The surface this nanobody covers is largely hydrophobic: an N-terminal loop, a short helix and a group of strands with their adjoining loops, rich in phenylalanine and leucine. It belongs to a transposase family protein from Paenibacillus, and the sequence used may be a single domain of it.

Target: MFAVNFNEGQLEQLLHIPEPWYIDQVSFNLELNQLDVYVKFRKRALFTCSDCGATHQPVKDIVDRDRTWRHLNFFEYPCYIHAELPRTDCGSCNRMMRVNVPWALDKPKHY

Starting nanobody: DVQLQASGGGSVQAGGSLRLSCVASQNTYGMLLVGWYRQVPGSQRERVALILLDRIIYAGSVEGRFTISRDNAKNSIYLQMNNLKPEDSAVYYCRAGLGGDYWGQGTQVTVSS

Residues are numbered sequentially along each chain, not by an antibody scheme. Every structure and outcome here is a computed picture of the interface, and none comes from an experiment.

At the start, the binder's CDR1 lies against the target's L14, F6, L11, F74 and F75. CDR2 spreads over the target's V4, F6, L11, F28, L35, F75 and Y77, and R95 of CDR3 forms a salt bridge with the target's E76. Each variant is compared with the reference, the best design up to that point.

G97Y, in CDR3, is predicted to boost binding. The glycine only grazes the target's F75, whereas the tyrosine packs against its L14, F74 and F75, and the binder's L52 also reaches F75. The ring probably fills an empty space between the target's helix and this pair of phenylalanines. This variant becomes the reference.

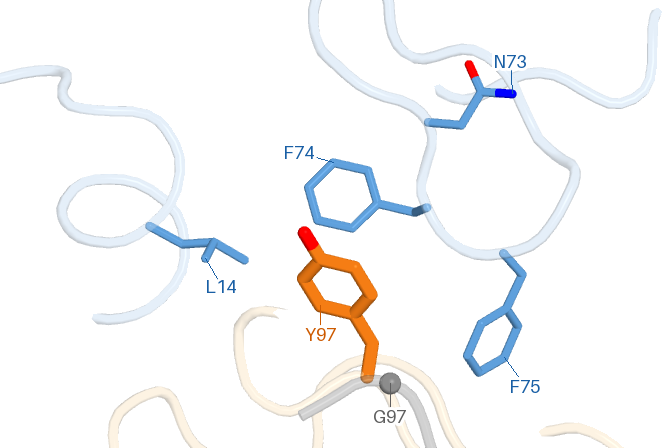
G97Y beside the target's L14, F74 and F75, with the old side chain in gray, the new one in orange and target residues in blue. The close-ups each come from a single predicted structure, whose polar contacts are dashed; the description keeps to bonds found in a majority of the models.

D54W, in CDR2, is expected to give a much weaker binder. The aspartate rests on the target's F6, and its backbone hydrogen-bonds to the backbone of the target's V4. With tryptophan, no reliable binding pose emerges. A bulky ring may disturb how CDR2 settles, even on a surface this hydrophobic.

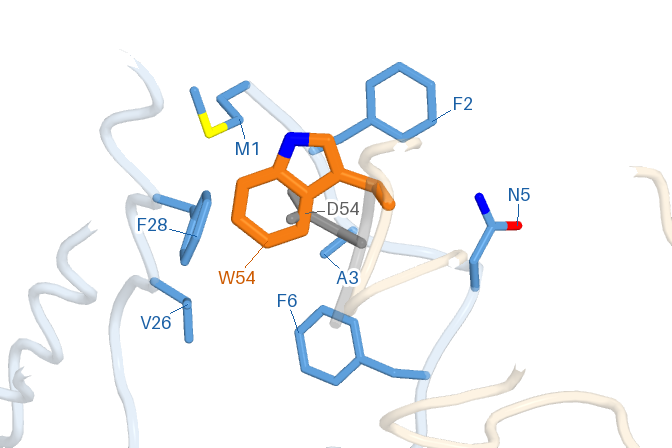
D54W near the target's F2, F6, V26 and F28.

The variant combining L32F and L33V in CDR1 with Y97F in CDR3 scores above the reference. Position 32 still touches the target's F6, Q10 and L11, and position 33 its F74 and F75, while F97 adds the target's L72 to the tyrosine's partners. The binder's D54 picks up the target's V26 and S27, and its L52 leaves F75. The hydrophobic side chains may fit more snugly, but this comparison cannot credit any one of them. All three are carried forward.

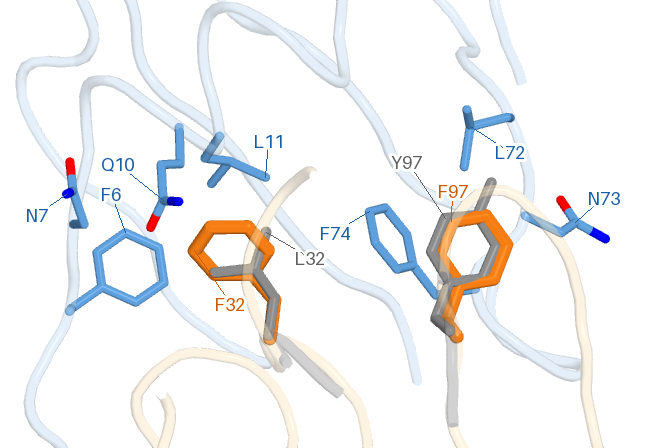
L32F and Y97F with the target's F6, Q10, L11, L72 and F74.

Together, F32A, R55N and D101R are predicted to weaken binding sharply, and the model cannot place the binder with confidence. In the reference, F32 covers the target's F6, Q10 and L11, R55 in CDR2 lies on its F28 and L30, and D101 in CDR3 meets its F75. Alanine gives up most of a hydrophobic side chain, asparagine is shorter than arginine, and D101R reverses a charge, so any of them could be responsible.

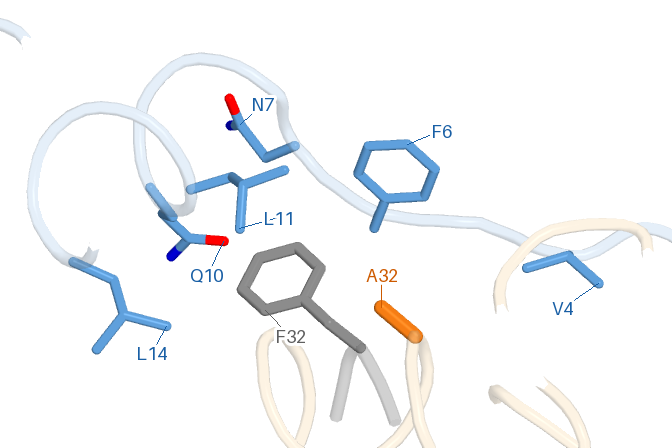
F32A facing the target's F6, Q10 and L11.

Pairing L52Q with L53Y in CDR2 is predicted to diminish binding greatly. L52 had packed on the target's F28 and Y77, and L53 on its V26 and L35; the variant has no trustworthy pose. A polar amide among aromatic rings and a larger ring in a leucine-sized space are both plausible causes.

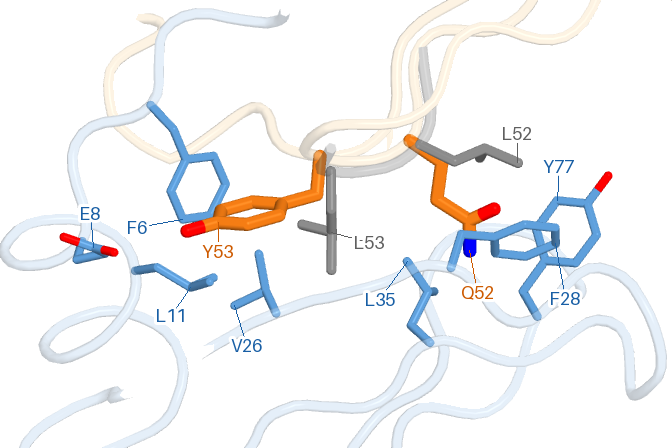
L52Q and L53Y, laid onto the earlier design's pose, among the target's V26, F28, L35 and Y77.

R55M with D101Y scores far below the reference. Methionine and tyrosine might seem suited to the target's F28 and L30 at position 55 and its F75 at position 101, yet no dependable pose results. The earlier contacts do not explain this, though one or both charges may help shape the binder's loops.

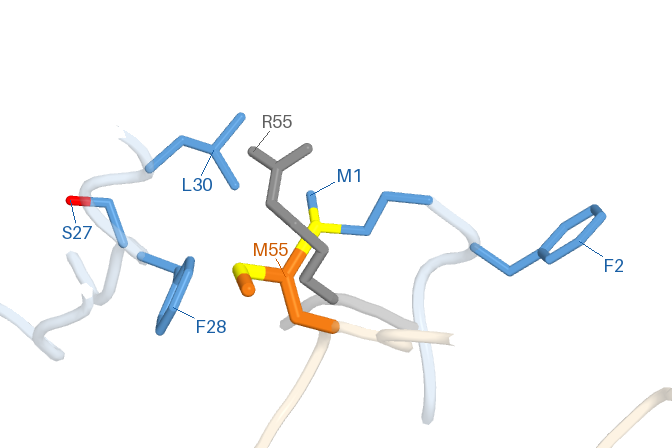
R55M near the target's F28 and L30.

A variant carrying Y29N and G30T in CDR1 and L52W in CDR2 is expected to be a far weaker binder, and its placement is uncertain. It removes the ring that lay on the target's Q13 and L14, puts a branched residue where glycine brushed its Q10, and adds bulk beside its F28 and Y77. Lost packing, backbone strain and crowding could each contribute.

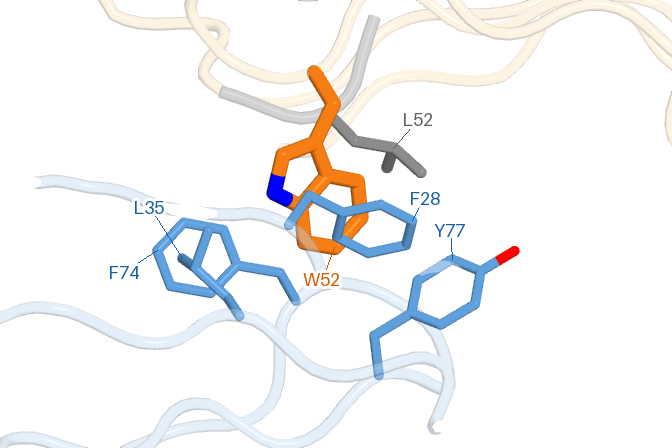
L52W among the target's F28, L35, F74 and Y77.

I51V, in CDR2, combined with D101R is predicted to weaken binding severely, again without a credible pose. I51 had rested on the target's V4, and D101 on its F75. Valine is only a little smaller than isoleucine, so suspicion falls on the charge reversal, although D101R is not tested alone.

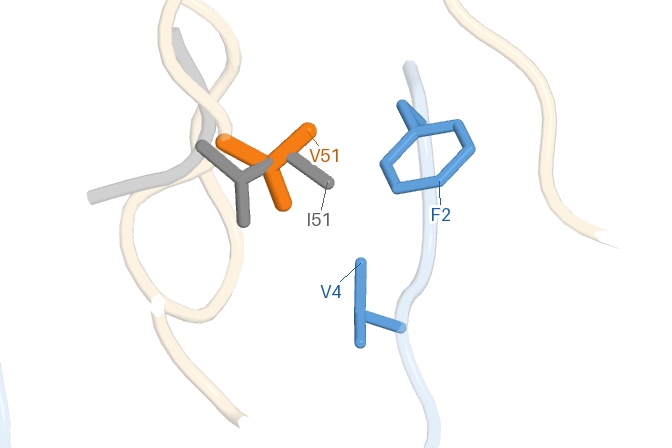
I51V next to the target's F2 and V4.

F97Y leaves predicted binding about the same. Tyrosine keeps the target's L14, L72 and F74 and drops F75, so either ring appears to serve. This suggests that the earlier gain from three replacements owed more to the CDR1 pair than to Y97F. The reference keeps phenylalanine.

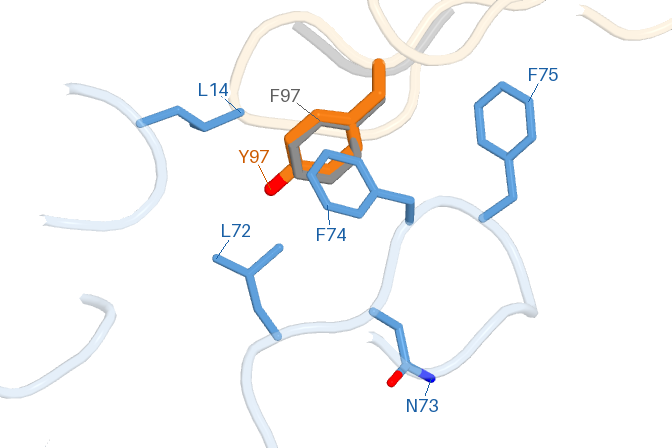
F97Y beside the target's L14, L72, F74 and F75.

I56V, in CDR2, scores level with the reference. Isoleucine packs on the target's V4, while valine only skims its F2 and V4, and the binder's R55 gains a hydrogen bond to the backbone of the target's F28. Either the lost packing matters little or the new bond offsets it. Isoleucine stays.

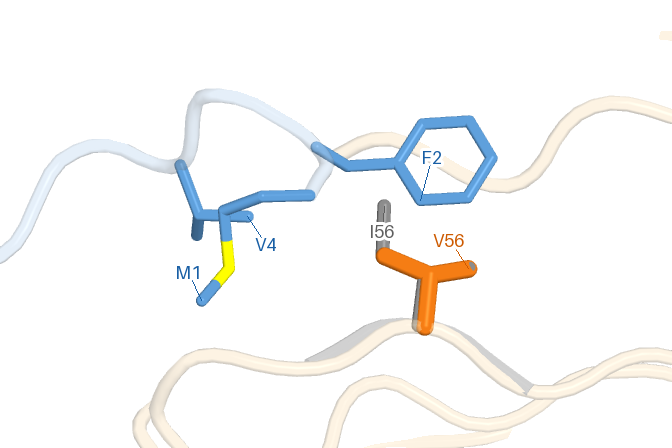
I56V near the target's F2 and V4.

L50A and L52F in CDR2, made with F97L, are predicted to diminish binding markedly, and no convincing complex forms. Alanine would struggle to reach the target's Y77, phenylalanine needs more room beside its F28 and Y77, and leucine replaces the ring that spanned its L14, L72, F74 and F75. Their separate effects are unknown.

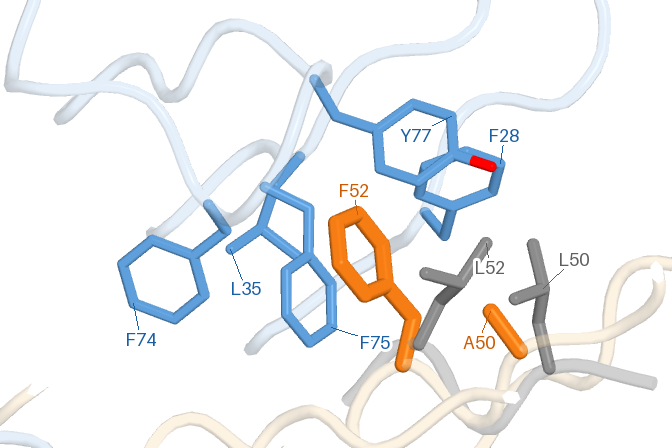
L50A and L52F with the target's F28, F74, F75 and Y77.

A96E, in CDR3, scores far below the reference on its own. The alanine makes only glancing contact with the target's F75, yet glutamate leaves the pose unresolved. A longer, charged side chain may be hard to accommodate beside that ring, or may unsettle the loop between the binder's R95 and F97.

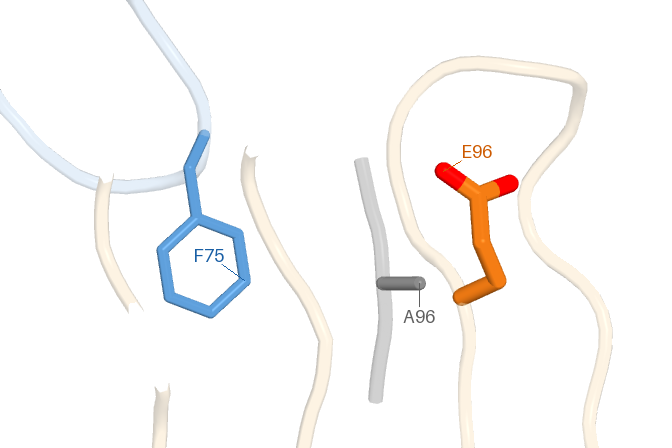
A96E beside the target's F75.

With Y29F and D54W together, the design is expected to be a much weaker binder. F29 leaves the target's Q13 and L14 and merely brushes its Q10. W54 packs on the target's F6, V26 and S27 but lacks the aspartate's hydrogen bond to the backbone of its F28. The binder's F32 gains the target's F74, while L53, R55 and I56 lose the target's V26, L30 and V4, respectively. As with D54W alone, the ring may disturb CDR2, though Y29F could share the blame.

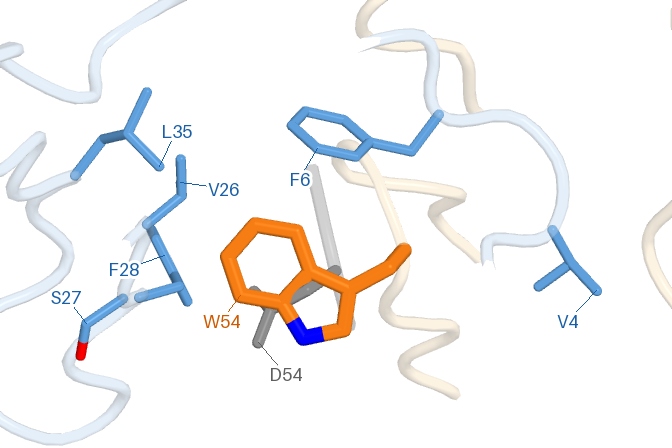
D54W against the target's F6, V26, S27 and F28.

Combining Y29E, I51T and A96D is predicted to weaken binding greatly and yields no firm pose. Charged or polar groups replace side chains that met the target's Q13 and L14, its V4 and its F75, respectively. These mostly nonpolar partners probably offer little compensation for shedding water, and the result is consistent with position 96 disfavoring an acid.

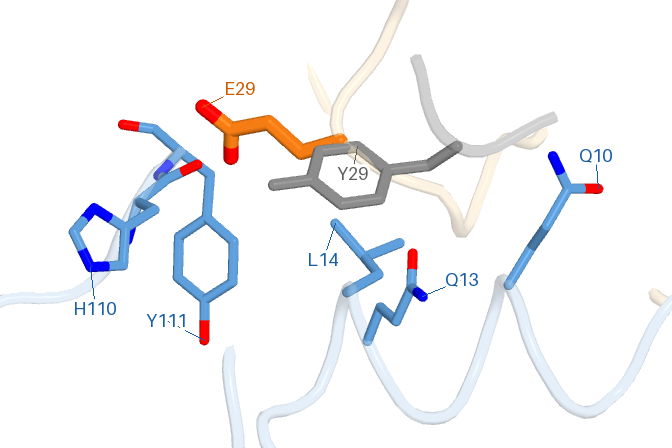
Y29E, laid onto the earlier design's pose, near the target's Q10, Q13 and L14.

F32L with L52M is predicted to strengthen binding. The restored L32 holds the target's F6 and L11 without Q10, while M52 keeps its F28 and Y77 and extends to its L35 and F74. The binder's L50 regains the target's F75. D54 returns to the target's F6 and V4 backbone, giving up S27 and the bond to F28, and R55 stops packing on F28. Flexible, unbranched methionine may follow this hydrophobic hollow better than leucine, but neither replacement is isolated. Both enter the reference.

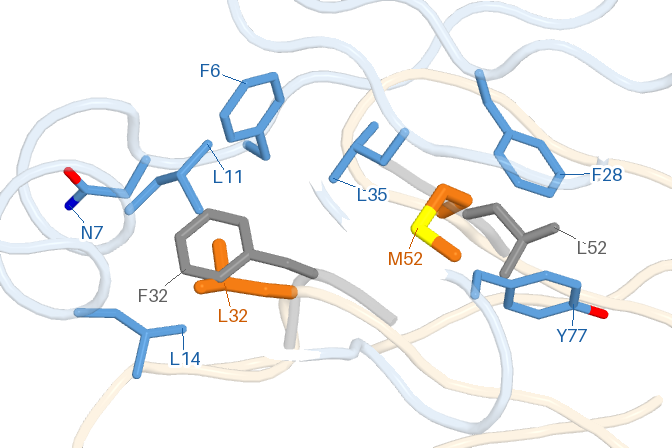
F32L and L52M with the target's F6, L11, F28, L35 and Y77.

Y29F alone scores far below this reference. The ring again leaves the target's Q13 and L14, this time just grazing its N7. The binder's L32 and L53 gain the target's F74, but L32 loses its F6, and L50 loses its F75 and Y77. Removing a hydroxyl thus appears to rearrange packing well beyond CDR1. The contacts do not reveal why, since the tyrosine shows no hydrogen bond to the target.

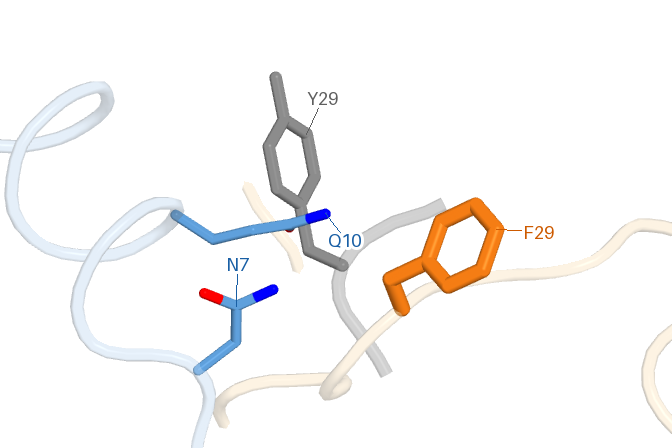
Y29F near the target's N7 and Q10, with the old binder laid onto the new pose.

G30H with I51E is predicted to diminish binding substantially. Histidine hydrogen-bonds to the target's N7, where glycine only brushed its Q10, and glutamate loses the isoleucine's light touch on the target's V4. The binder's Y29 comes off the target's Q13 and L14, and the backbone bond between D54 and the target's V4 disappears. Whichever replacement drives the shift, the new hydrogen bond does not seem to pay for it.

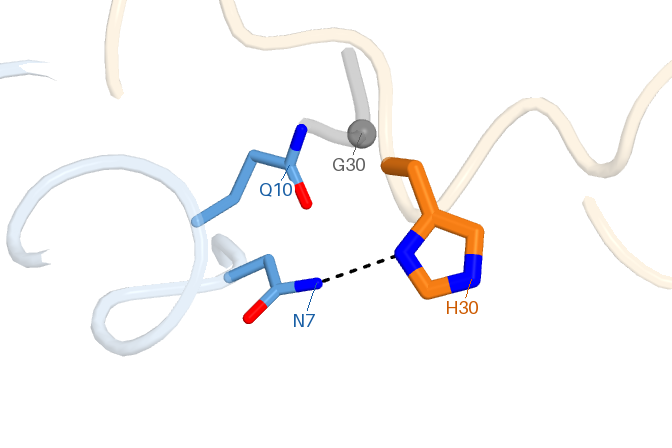
G30H beside the target's N7 and Q10.

The best design overall is the one reached with F32L and L52M, which differs from the start by L33V, L52M and G97F. It is expected to be a far stronger binder than the starting nanobody, although its modelled interface is only moderately confident.

Final nanobody: DVQLQASGGGSVQAGGSLRLSCVASQNTYGMLVVGWYRQVPGSQRERVALIMLDRIIYAGSVEGRFTISRDNAKNSIYLQMNNLKPEDSAVYYCRAFLGGDYWGQGTQVTVSS

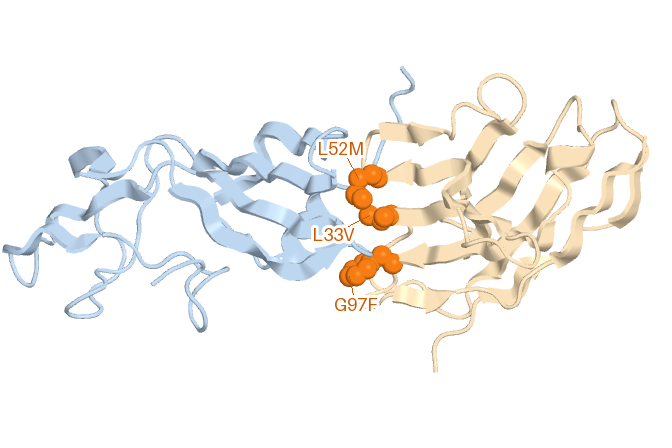
The whole final complex, with the target in pale blue, the binder in pale orange and the side chains that differ from the start as orange spheres.

The predictions favor hydrophobic side chains fitted closely to this surface. The clearest case is an aromatic ring at binder position 97, phenylalanine or tyrosine, against the target's L14, L72 and F74. Tyrosine specifically is favored at 29, on the target's Q13 and L14. Less directly supported are methionine at 52 among the target's F28, L35, F74 and Y77, valine at 33 on its F74 and F75, and leucines at 32, 50 and 53. Position 56 accepts isoleucine or valine.

Around this core, the best model holds the target's N-terminal backbone through the binder's D54, I56 and framework R70, its F28 backbone through R55, its Y77 through framework R47 and its E76 through R95. The predictions argue against tryptophan at 54, phenylalanine at 29 and glutamate at 96, each of which fares badly alone. Replacing G30, I51, R55 or D101, or putting glutamine or an aromatic ring at 52, also accompanies large predicted losses, but only in combinations, so those cautions are less certain.